# Side-chain changes in a minibinder against a rosid UDP-glycosyltransferase domain

The target, a UDP-glycosyltransferase domain-containing protein from rosids: MVAVPYPGRSHINPLMNLCKILASKNKDILITFVVTEEWLDFIGSDPKPDNILFASIPNVISSELVRAADITSFFEAILTKLEAPFVQHLDRLELPVTVIIHDTMLFWVVGVGNWRNIPVASFWPMSASMFSTIQHFAADKGVYIFPVLVYY

The starting binder, 81 residues long: SNEVDKAQNSLKKILAIIKRILKMYQDKVAATGNQAYKTIVSILKFRRDFVKMLIDLLESIKGSSEAYKKKVVNDILNFFL

In silico complex, binder last:
Amino acid sequence: MVAVPYPGRSHINPLMNLCKILASKNKDILITFVVTEEWLDFIGSDPKPDNILFASIPNVISSELVRAADITSFFEAILTKLEAPFVQHLDRLELPVTVIIHDTMLFWVVGVGNWRNIPVASFWPMSASMFSTIQHFAADKGVYIFPVLVYY
Amino acid sequence: SNEVDKAQNSLKKILAIIKRILKMYQDKVAATGNQAYKTIVSILKFRRDFVKMLIDLLESIKGSSEAYKKKVVNDILNFFL
Repeated sequence: MVAVPYPGRSHINPLMNLCKILASKNKDILITFVVTEEWLDFIGSDPKPDNILFASIPNVISSELVRAADITSFFEAILTKLEAPFVQHLDRLELPVTVIIHDTMLFWVVGVGNWRNIPVASFWPMSASMFSTIQHFAADKGVYIFPVLVYY
Repeated sequence: SNEVDKAQNSLKKILAIIKRILKMYQDKVAATGNQAYKTIVSILKFRRDFVKMLIDLLESIKGSSEAYKKKVVNDILNFFL
């Protein structure tokens, strides 16, 4: 199993928590959690189950220090520059990939899975603080937003 | 207030990026009918509508306290960072 989050703290932590739940329920599953080299430096020492491994892809997006100054360039780079390194990582894996779980903001993963006949599950994480703010506003507009896992 | 306007302007640029990519995949659906492209279109439409809602949220809080405006702006920016 491969997991690929959107490279931000508010997206990485929820997806890792989902992976920890999946890993605890099935000790025979191997989960490879794919992050940028920068994020591996940030989280690579964090405690995790033995059946969750980190893997890294090159830093093809701006660093944390500059992304806040130009959020639109950071966002566009994630949507346009991460696919190629991720595909190259998949090509280097020795074991078959049975499923990919990805952040819904990485929409291009759906195409990657389709071309490789790999099932894809989309996950939409959100912080509790942001969820509370948005849910209050969205409910006043008759709109409901939920963290969801969608299997394709 | 200035931070709210900056965040709205960033979200409008993000919305434009999503709309351009959405158009590209809508054209791929029209050309091929591929189900993976249809799924990508659904994801991108949901993201478009979500960003539109965030722009409206920021507009709705312009009369709120400075502390609340800062909290909401920070939540939105951290969601994309």

The site is largely hydrophobic. The binder's first helix lies along target Thr72, Phe75 and Glu76, its second runs past target Phe107, Trp124 and Phe137, and its third reaches target Ser10, His11 and Met130. All structures and binding effects here are predicted, not measured.

## Trial 1: Ile14 to Met

The variant with methionine in place of Ile14 is predicted to bind more strongly than the starting design. Isoleucine in the binder's first helix touches only target Phe75, while methionine also reaches Thr72. The longer, unbranched chain may fit this surface better. This becomes the current lead.

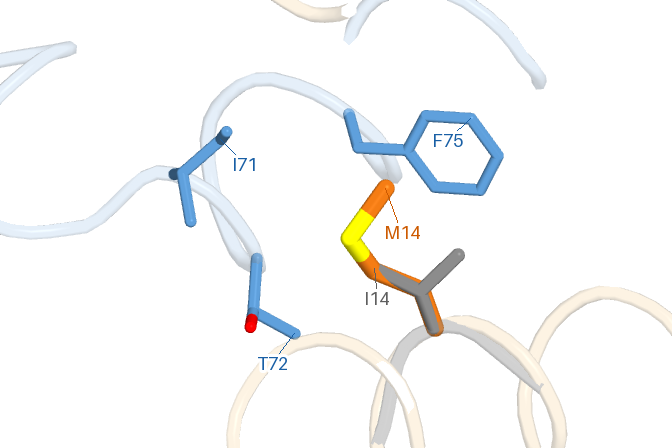
Methionine in place of Ile14 near target Thr72 and Phe75, with the old side chain gray, the new one orange and the target's residues blue. Only one of the repeated predictions is pictured each time, with dashes for its possible hydrogen bonds; the text follows the consensus of the predictions, so the two can differ.

## Trial 2: Phe80 to Trp

If tryptophan goes in place of Phe80, predicted binding gets worse. Near the binder's C-terminus, phenylalanine nestles against target Ile71, Phe75 and Met105, with a backbone hydrogen bond to Tyr6. Tryptophan gives these up for target Met130 and Thr133, suggesting that the larger ring does not fit the original spot. The change is dropped.

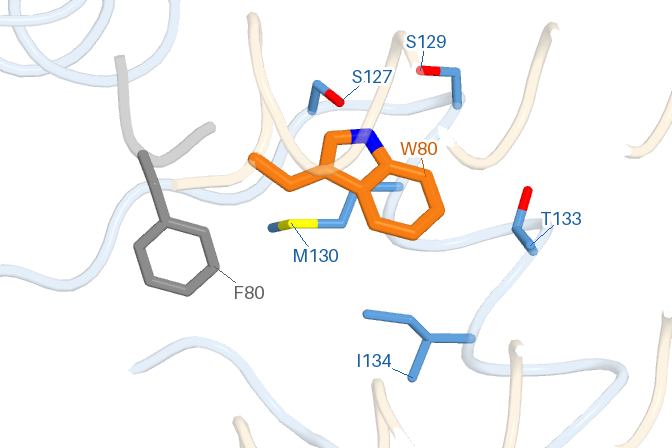
Tryptophan in place of Phe80 near target Met130 and Thr133, with the old binder overlaid on the new pose.

## Trial 3: Thr39 to Ile, Phe79 to Tyr

With isoleucine in place of Thr39 and tyrosine in place of Phe79, predicted binding improves. Isoleucine offers a greasier surface to the same target residues, Val110 and Tyr152. Tyrosine stays against target His11 and Met130, adding hydrogen bonds to Trp124 and, through its own backbone, Ser10. Either change could be responsible, and both are kept.

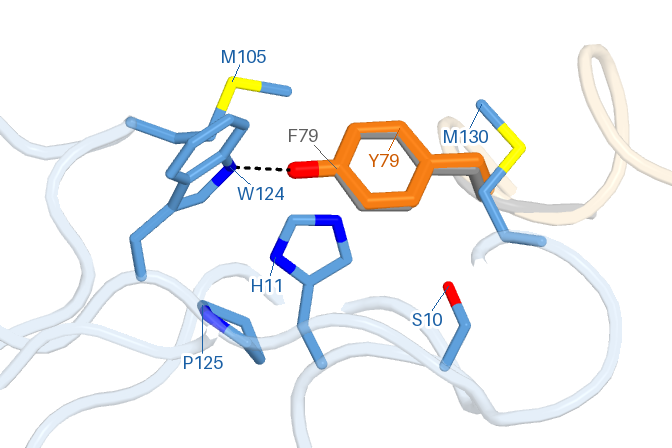
Tyrosine in place of Phe79 among target Ser10, His11, Trp124 and Met130.

## Trial 4: Val51 to Phe, Met53 to Leu

Phenylalanine in place of Val51, plus leucine in place of Met53, comes out affinity-neutral in the prediction. Binder position 51 gains a contact with target Phe75, while position 53 trades target Ile134 for Ile145. The binder also loses hydrogen bonds to target Ser10 and Ser129, perhaps offsetting the new packing. Neither change is kept.

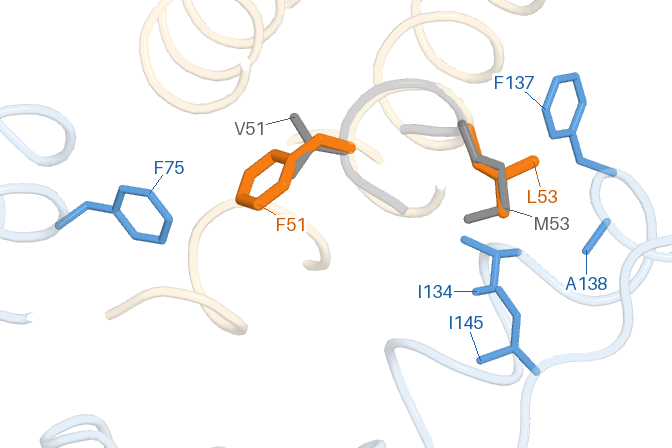
Phenylalanine in place of Val51 and leucine in place of Met53, with target Phe75, Phe137 and Ile145.

## Trial 5: Ser10 to Asp, Arg47 to Met

Given aspartate in place of the binder's Ser10 and methionine in place of Arg47, the variant is expected to surpass the current lead. Aspartate rests against target Ile71, which serine only grazes. Methionine gives up arginine's hydrogen bond to target Thr104 and its contact with Trp124, keeps Met105 and gains Leu79. Removing a charge from hydrophobic surroundings plausibly helps, though the effects cannot be separated. Both changes carry forward.

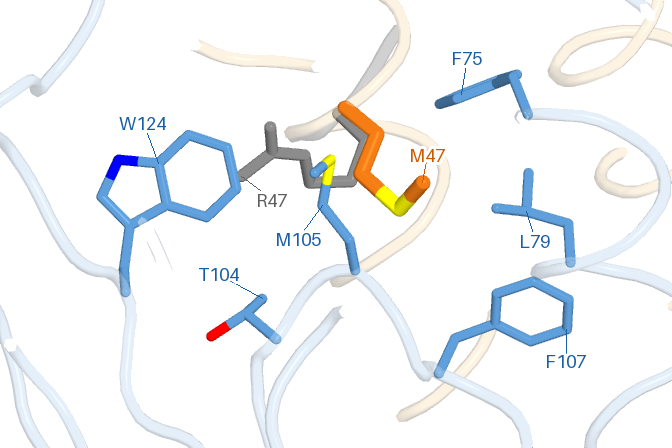
Methionine in place of Arg47 near target Leu79, Thr104 and Met105.

## Trial 6: Gln8 to Met, Tyr79 to Trp

The binder takes methionine in place of Gln8 and tryptophan in place of Tyr79, and its predicted affinity holds steady. Position 8 makes no lasting target contact either way. Tryptophan loses hydrogen bonds to target Ser10 and Pro125 but picks up Met105, so packing may compensate. The current lead stays.

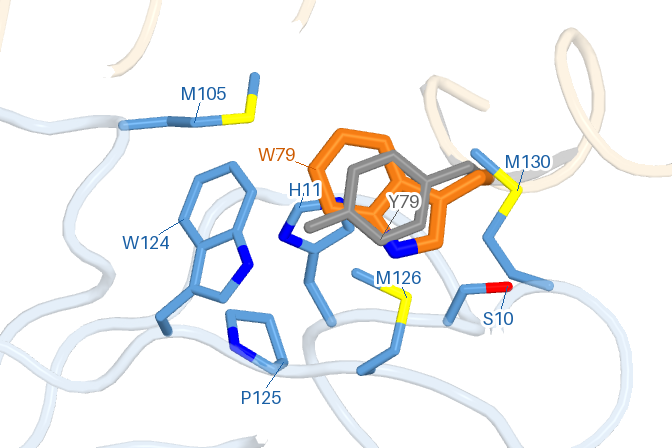
Tryptophan in place of Tyr79 near target His11, Met105 and Trp124.

## Trial 7: Met53 to Val, Asp75 to Leu

The variant with valine in place of Met53 and leucine in place of Asp75 has computed binding on par with the current lead. The shorter valine loses target Ile134 and Val143. Leucine replaces hydrogen bonds to target Ser129 and Thr133 with packing that extends to Met130, so those bonds look dispensable. Neither change is adopted.

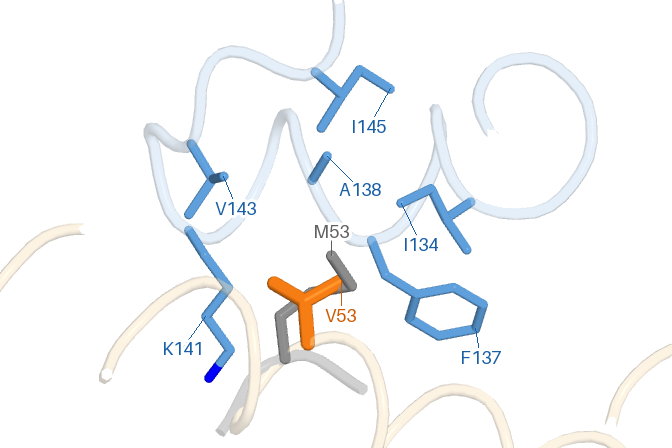
Valine in place of Met53 beside target Phe137, Ala138 and Lys141.

## Trial 8: Asn34 to Met, Asp56 to Glu

If methionine goes in place of Asn34 and glutamate in place of Asp56, the binder is predicted to bind equally well. Its loop position 34 only brushes target Asn114 in either form. Glutamate keeps target Phe137 and reaches Lys141 for a salt bridge, which may be too solvent-exposed to add much. Both are set aside.

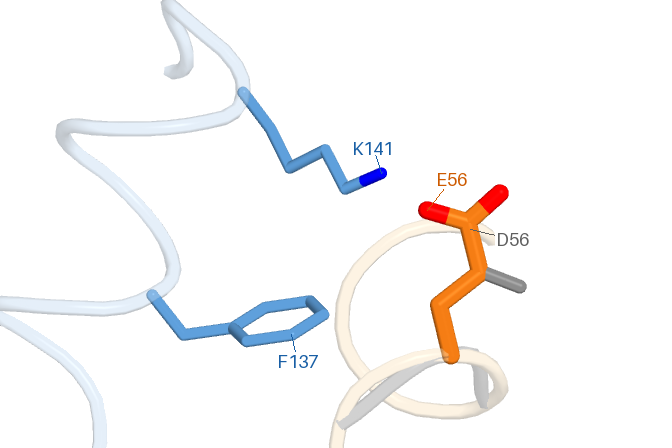
Glutamate in place of Asp56 with target Phe137 and Lys141.

## Trial 9: Lys71 to Gln, Asp75 to Thr

With glutamine in place of Lys71 and threonine in place of Asp75, modelled binding is essentially unaffected. Both third-helix positions lose their hydrogen bonds to the target. Glutamine makes no stable contact, while threonine sits against target Ser129 and Met130. This polar patch again seems forgiving, and the current lead stands.

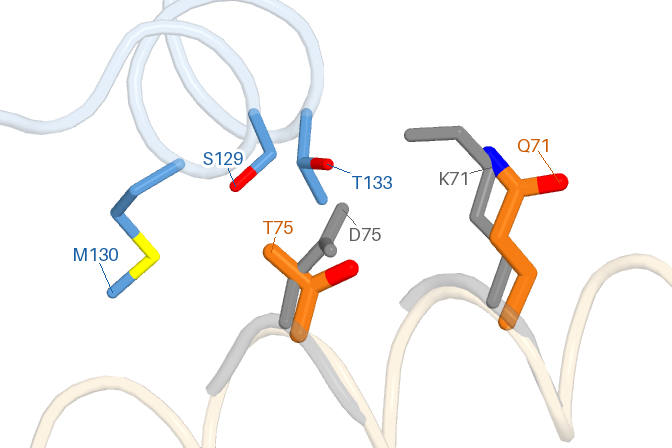
Glutamine in place of Lys71 and threonine in place of Asp75, near target Ser129, Met130 and Thr133.

## Trial 10: Phe46 to Tyr

Tyrosine in place of Phe46 is classed as neutral for predicted affinity. The ring still lies against target Trp124 and Tyr144, and it gains a hydrogen bond to the latter's backbone. That bond may merely repay the cost of stripping water from the hydroxyl. Phenylalanine stays.

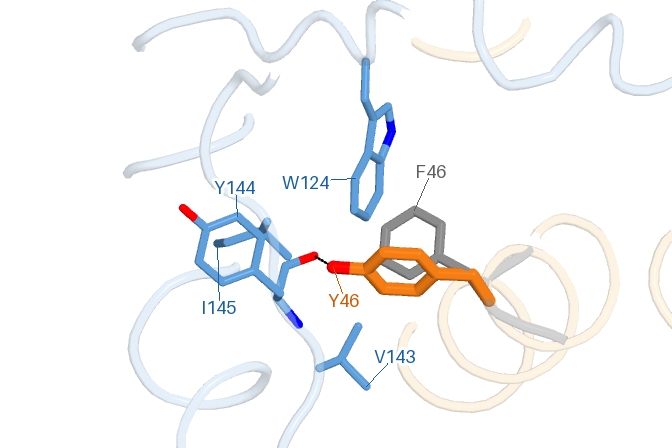
Tyrosine in place of Phe46 beside target Trp124 and Tyr144.

## Trial 11: Leu77 to Arg, Tyr79 to Trp

Given arginine in place of Leu77 and tryptophan in place of Tyr79, expected binding equals that of the current lead. Leucine hardly meets the target, whereas arginine hydrogen-bonds to the backbone of target Ala68. Tryptophan repeats its earlier trade of hydrogen bonds for contact with target Met105. Neither is kept.

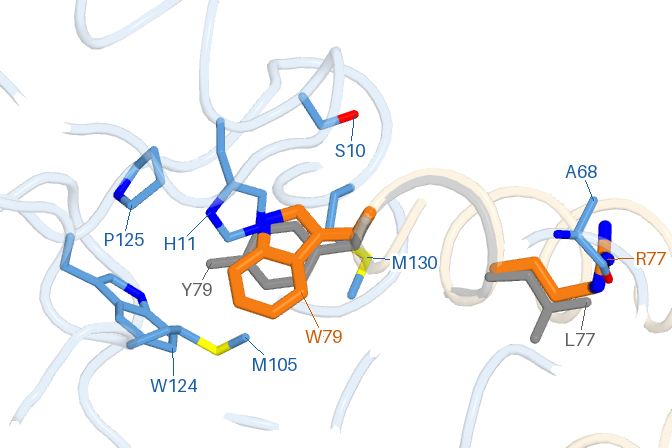
Arginine in place of Leu77 and tryptophan in place of Tyr79, with target His11, Ala68 and Trp124.

## Trial 12: Met14 to Trp, Phe50 to Tyr

Putting tryptophan in place of Met14 and tyrosine in place of Phe50 leaves predicted affinity level. Tryptophan spreads across target Ile71, Thr72 and Phe75, hydrogen-bonding to Thr72. Tyrosine leaves target Met126 and Ile134 for Val143 and a hydrogen bond to the Tyr144 backbone. Gains and losses may cancel, and the current lead remains.

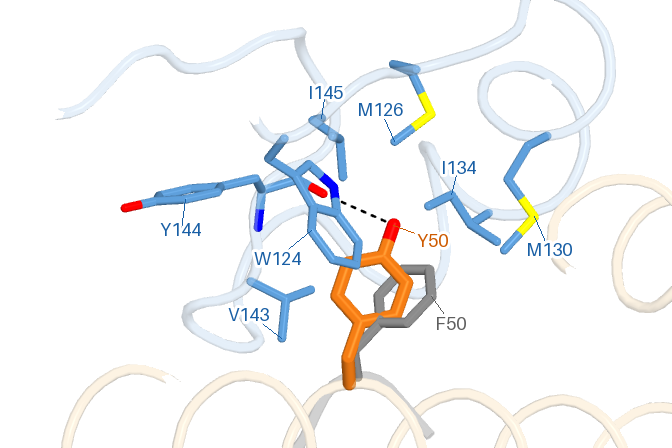
Tyrosine in place of Phe50 near target Trp124, Val143 and Tyr144.

## Trial 13: Phe50 to Lys, Tyr79 to Asn

The variant with lysine in place of Phe50 and asparagine in place of Tyr79 is predicted to bind about as well as the current lead. Both rings' packing around target Trp124 and Met126 disappears. Lysine merely skims target Ile145, while asparagine touches Ser127 and keeps the backbone bond to Ser10. The contacts do not explain why this costs so little. Neither change goes forward.

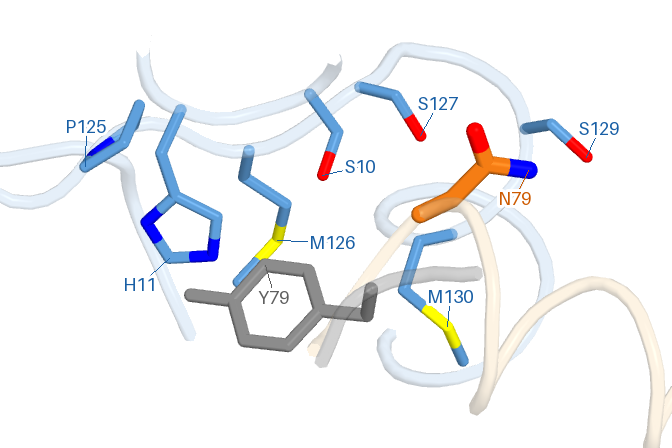
Asparagine in place of Tyr79 near target Ser10 and Ser127.

## Trial 14: Arg20 to His, Ile43 to Met

If histidine goes in place of Arg20 and methionine in place of Ile43, predicted binding stays about the same. The salt bridge to target Glu76 vanishes, while methionine extends beyond target Thr104 and Phe107 to His102, Val110 and Tyr152. The changes may offset each other, or both may matter little. Neither is retained.

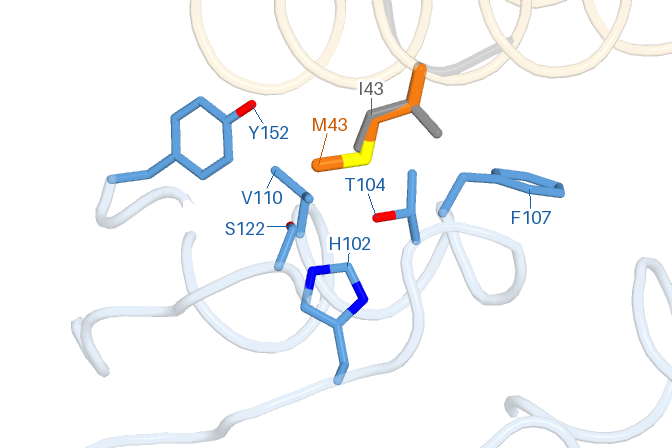
Methionine in place of Ile43 among target His102, Phe107, Val110 and Tyr152.

## Trial 15: Met47 to Gln, Tyr79 to Phe

With glutamine in place of Met47 and phenylalanine in place of Tyr79, computed binding hardly moves. Glutamine loses target Leu79 but hydrogen-bonds to the backbone of Thr104 and Met105, so a neutral polar group seems acceptable here. Phenylalanine loses target Met126 and the bond to Pro125, suggesting that the hydroxyl is optional. The current lead is unchanged.

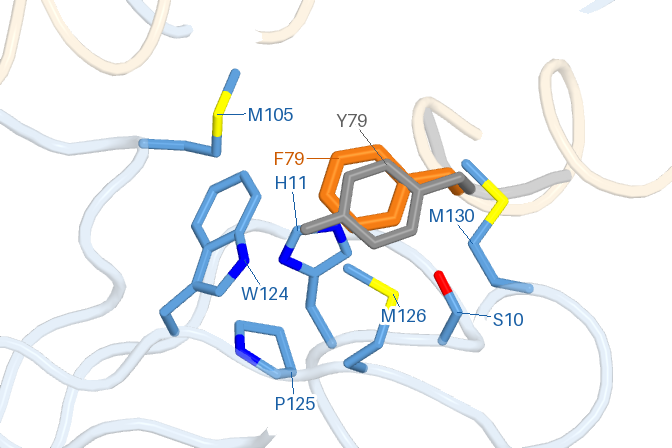
Phenylalanine in place of Tyr79 near target His11, Trp124 and Pro125.

## Trial 16: Leu44 to Met

Methionine in place of Leu44 is predicted to be affinity-neutral. Both similarly sized hydrophobic side chains lean on target Phe107 from the binder's second helix, and nothing new is reached. Leucine stays.

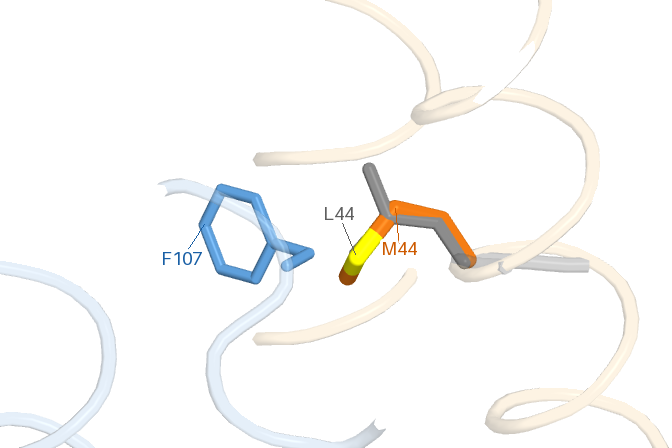
Methionine in place of Leu44 against target Phe107.

## Trial 17: Ile17 to Leu, Ile21 to Val

Given leucine in place of Ile17 and valine in place of Ile21, the variant is expected to match the current lead. Leucine adds target Phe75 and Leu79 to its contact with Glu76, while the smaller valine releases Leu79 and keeps Phe107. One neighbor apparently covers for the other. Both isoleucines stay.

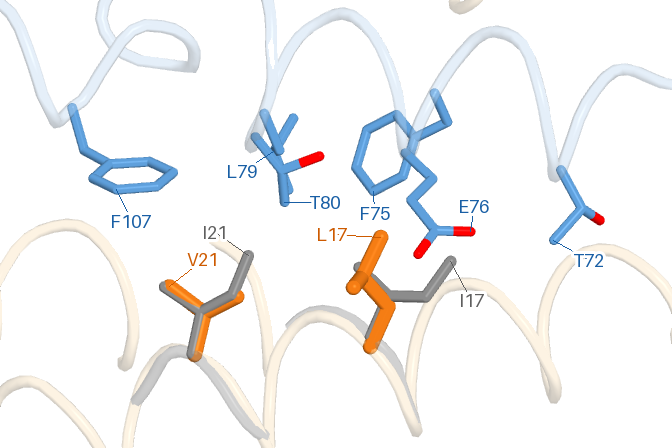
Leucine in place of Ile17 and valine in place of Ile21, along target Phe75, Leu79 and Phe107.

## Trial 18: Asp49 to His, Asp75 to Ser

The binder receives histidine in place of Asp49 and serine in place of Asp75, and predicted affinity holds. Histidine settles against target Val143 and hydrogen-bonds to the Lys141 backbone, though nearby binder residues lose some packing. Serine preserves the bonds to target Ser129 and Thr133 without needing a charge. Neither change is kept.

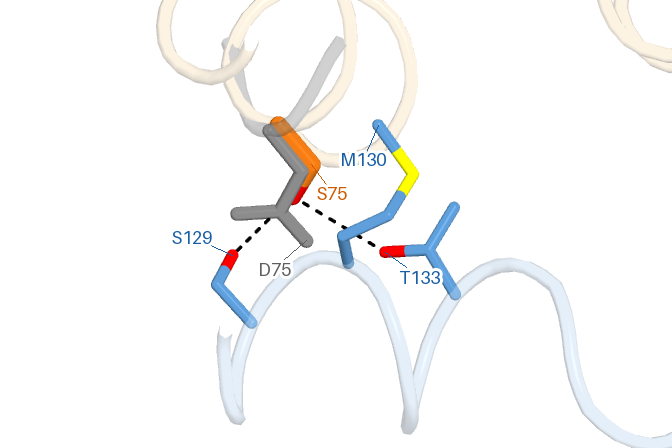
Serine in place of Asp75 beside target Ser129 and Thr133.

## Trial 19: Lys13 to Gln

The variant with glutamine in place of Lys13 has predicted binding comparable to the current lead. Both side chains rest on target Thr72, so that contact apparently needs no positive charge. Lysine stays.

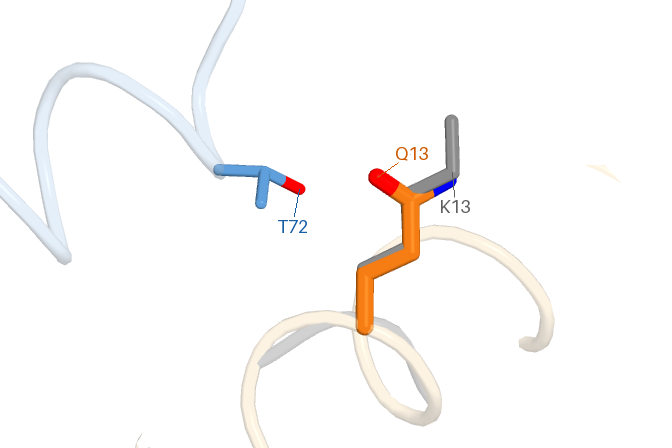
Glutamine in place of Lys13 next to target Thr72.

## The final design

The best design overall comes from trial 5: SNEVDKAQNDLKKMLAIIKRILKMYQDKVAATGNQAYKIIVSILKFMRDFVKMLIDLLESIKGSSEAYKKKVVNDILNYFL

It carries Asp10, Met14, Ile39, Met47 and Tyr79. Its interface is modelled with confidence, and its predicted binding is far better than the starting design's.

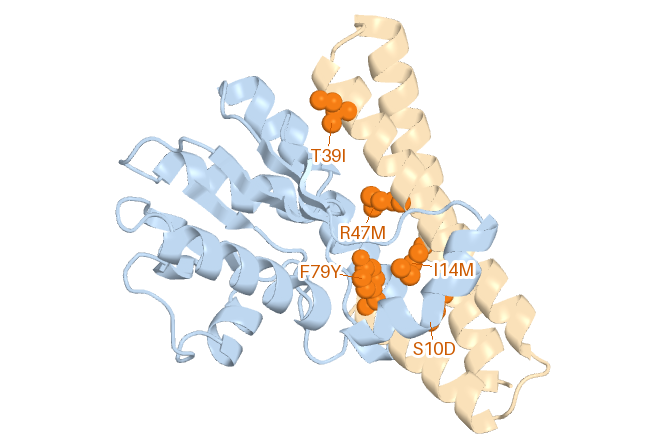
The final complex, with the target pale blue, the binder pale orange and the side chains that differ from the start as orange spheres.

## What this target wants

The predictions favor broad hydrophobic coverage. Binder positions 14, 18 and 80 cover target Phe75, positions 21, 25, 40, 43 and 44 surround target Phe107, and positions 53 and 57 meet target Ile134 and Phe137. Methionine at 14 is the only improvement shown in isolation. Isoleucine at 39 and an uncharged side chain at 47 also look favorable, though they arrive alongside tyrosine at 79 and aspartate at 10, respectively.

Rings at binder positions 46, 50 and 79 gather around target Trp124, but the last two tolerate polar replacements when changed together. Position 75 accepts acidic, small polar and hydrophobic residues. The predictions favor keeping phenylalanine at 80 and avoiding the bulkier tryptophan there. They give little reason to chase extra hydrogen bonds or salt bridges at the edges of the site.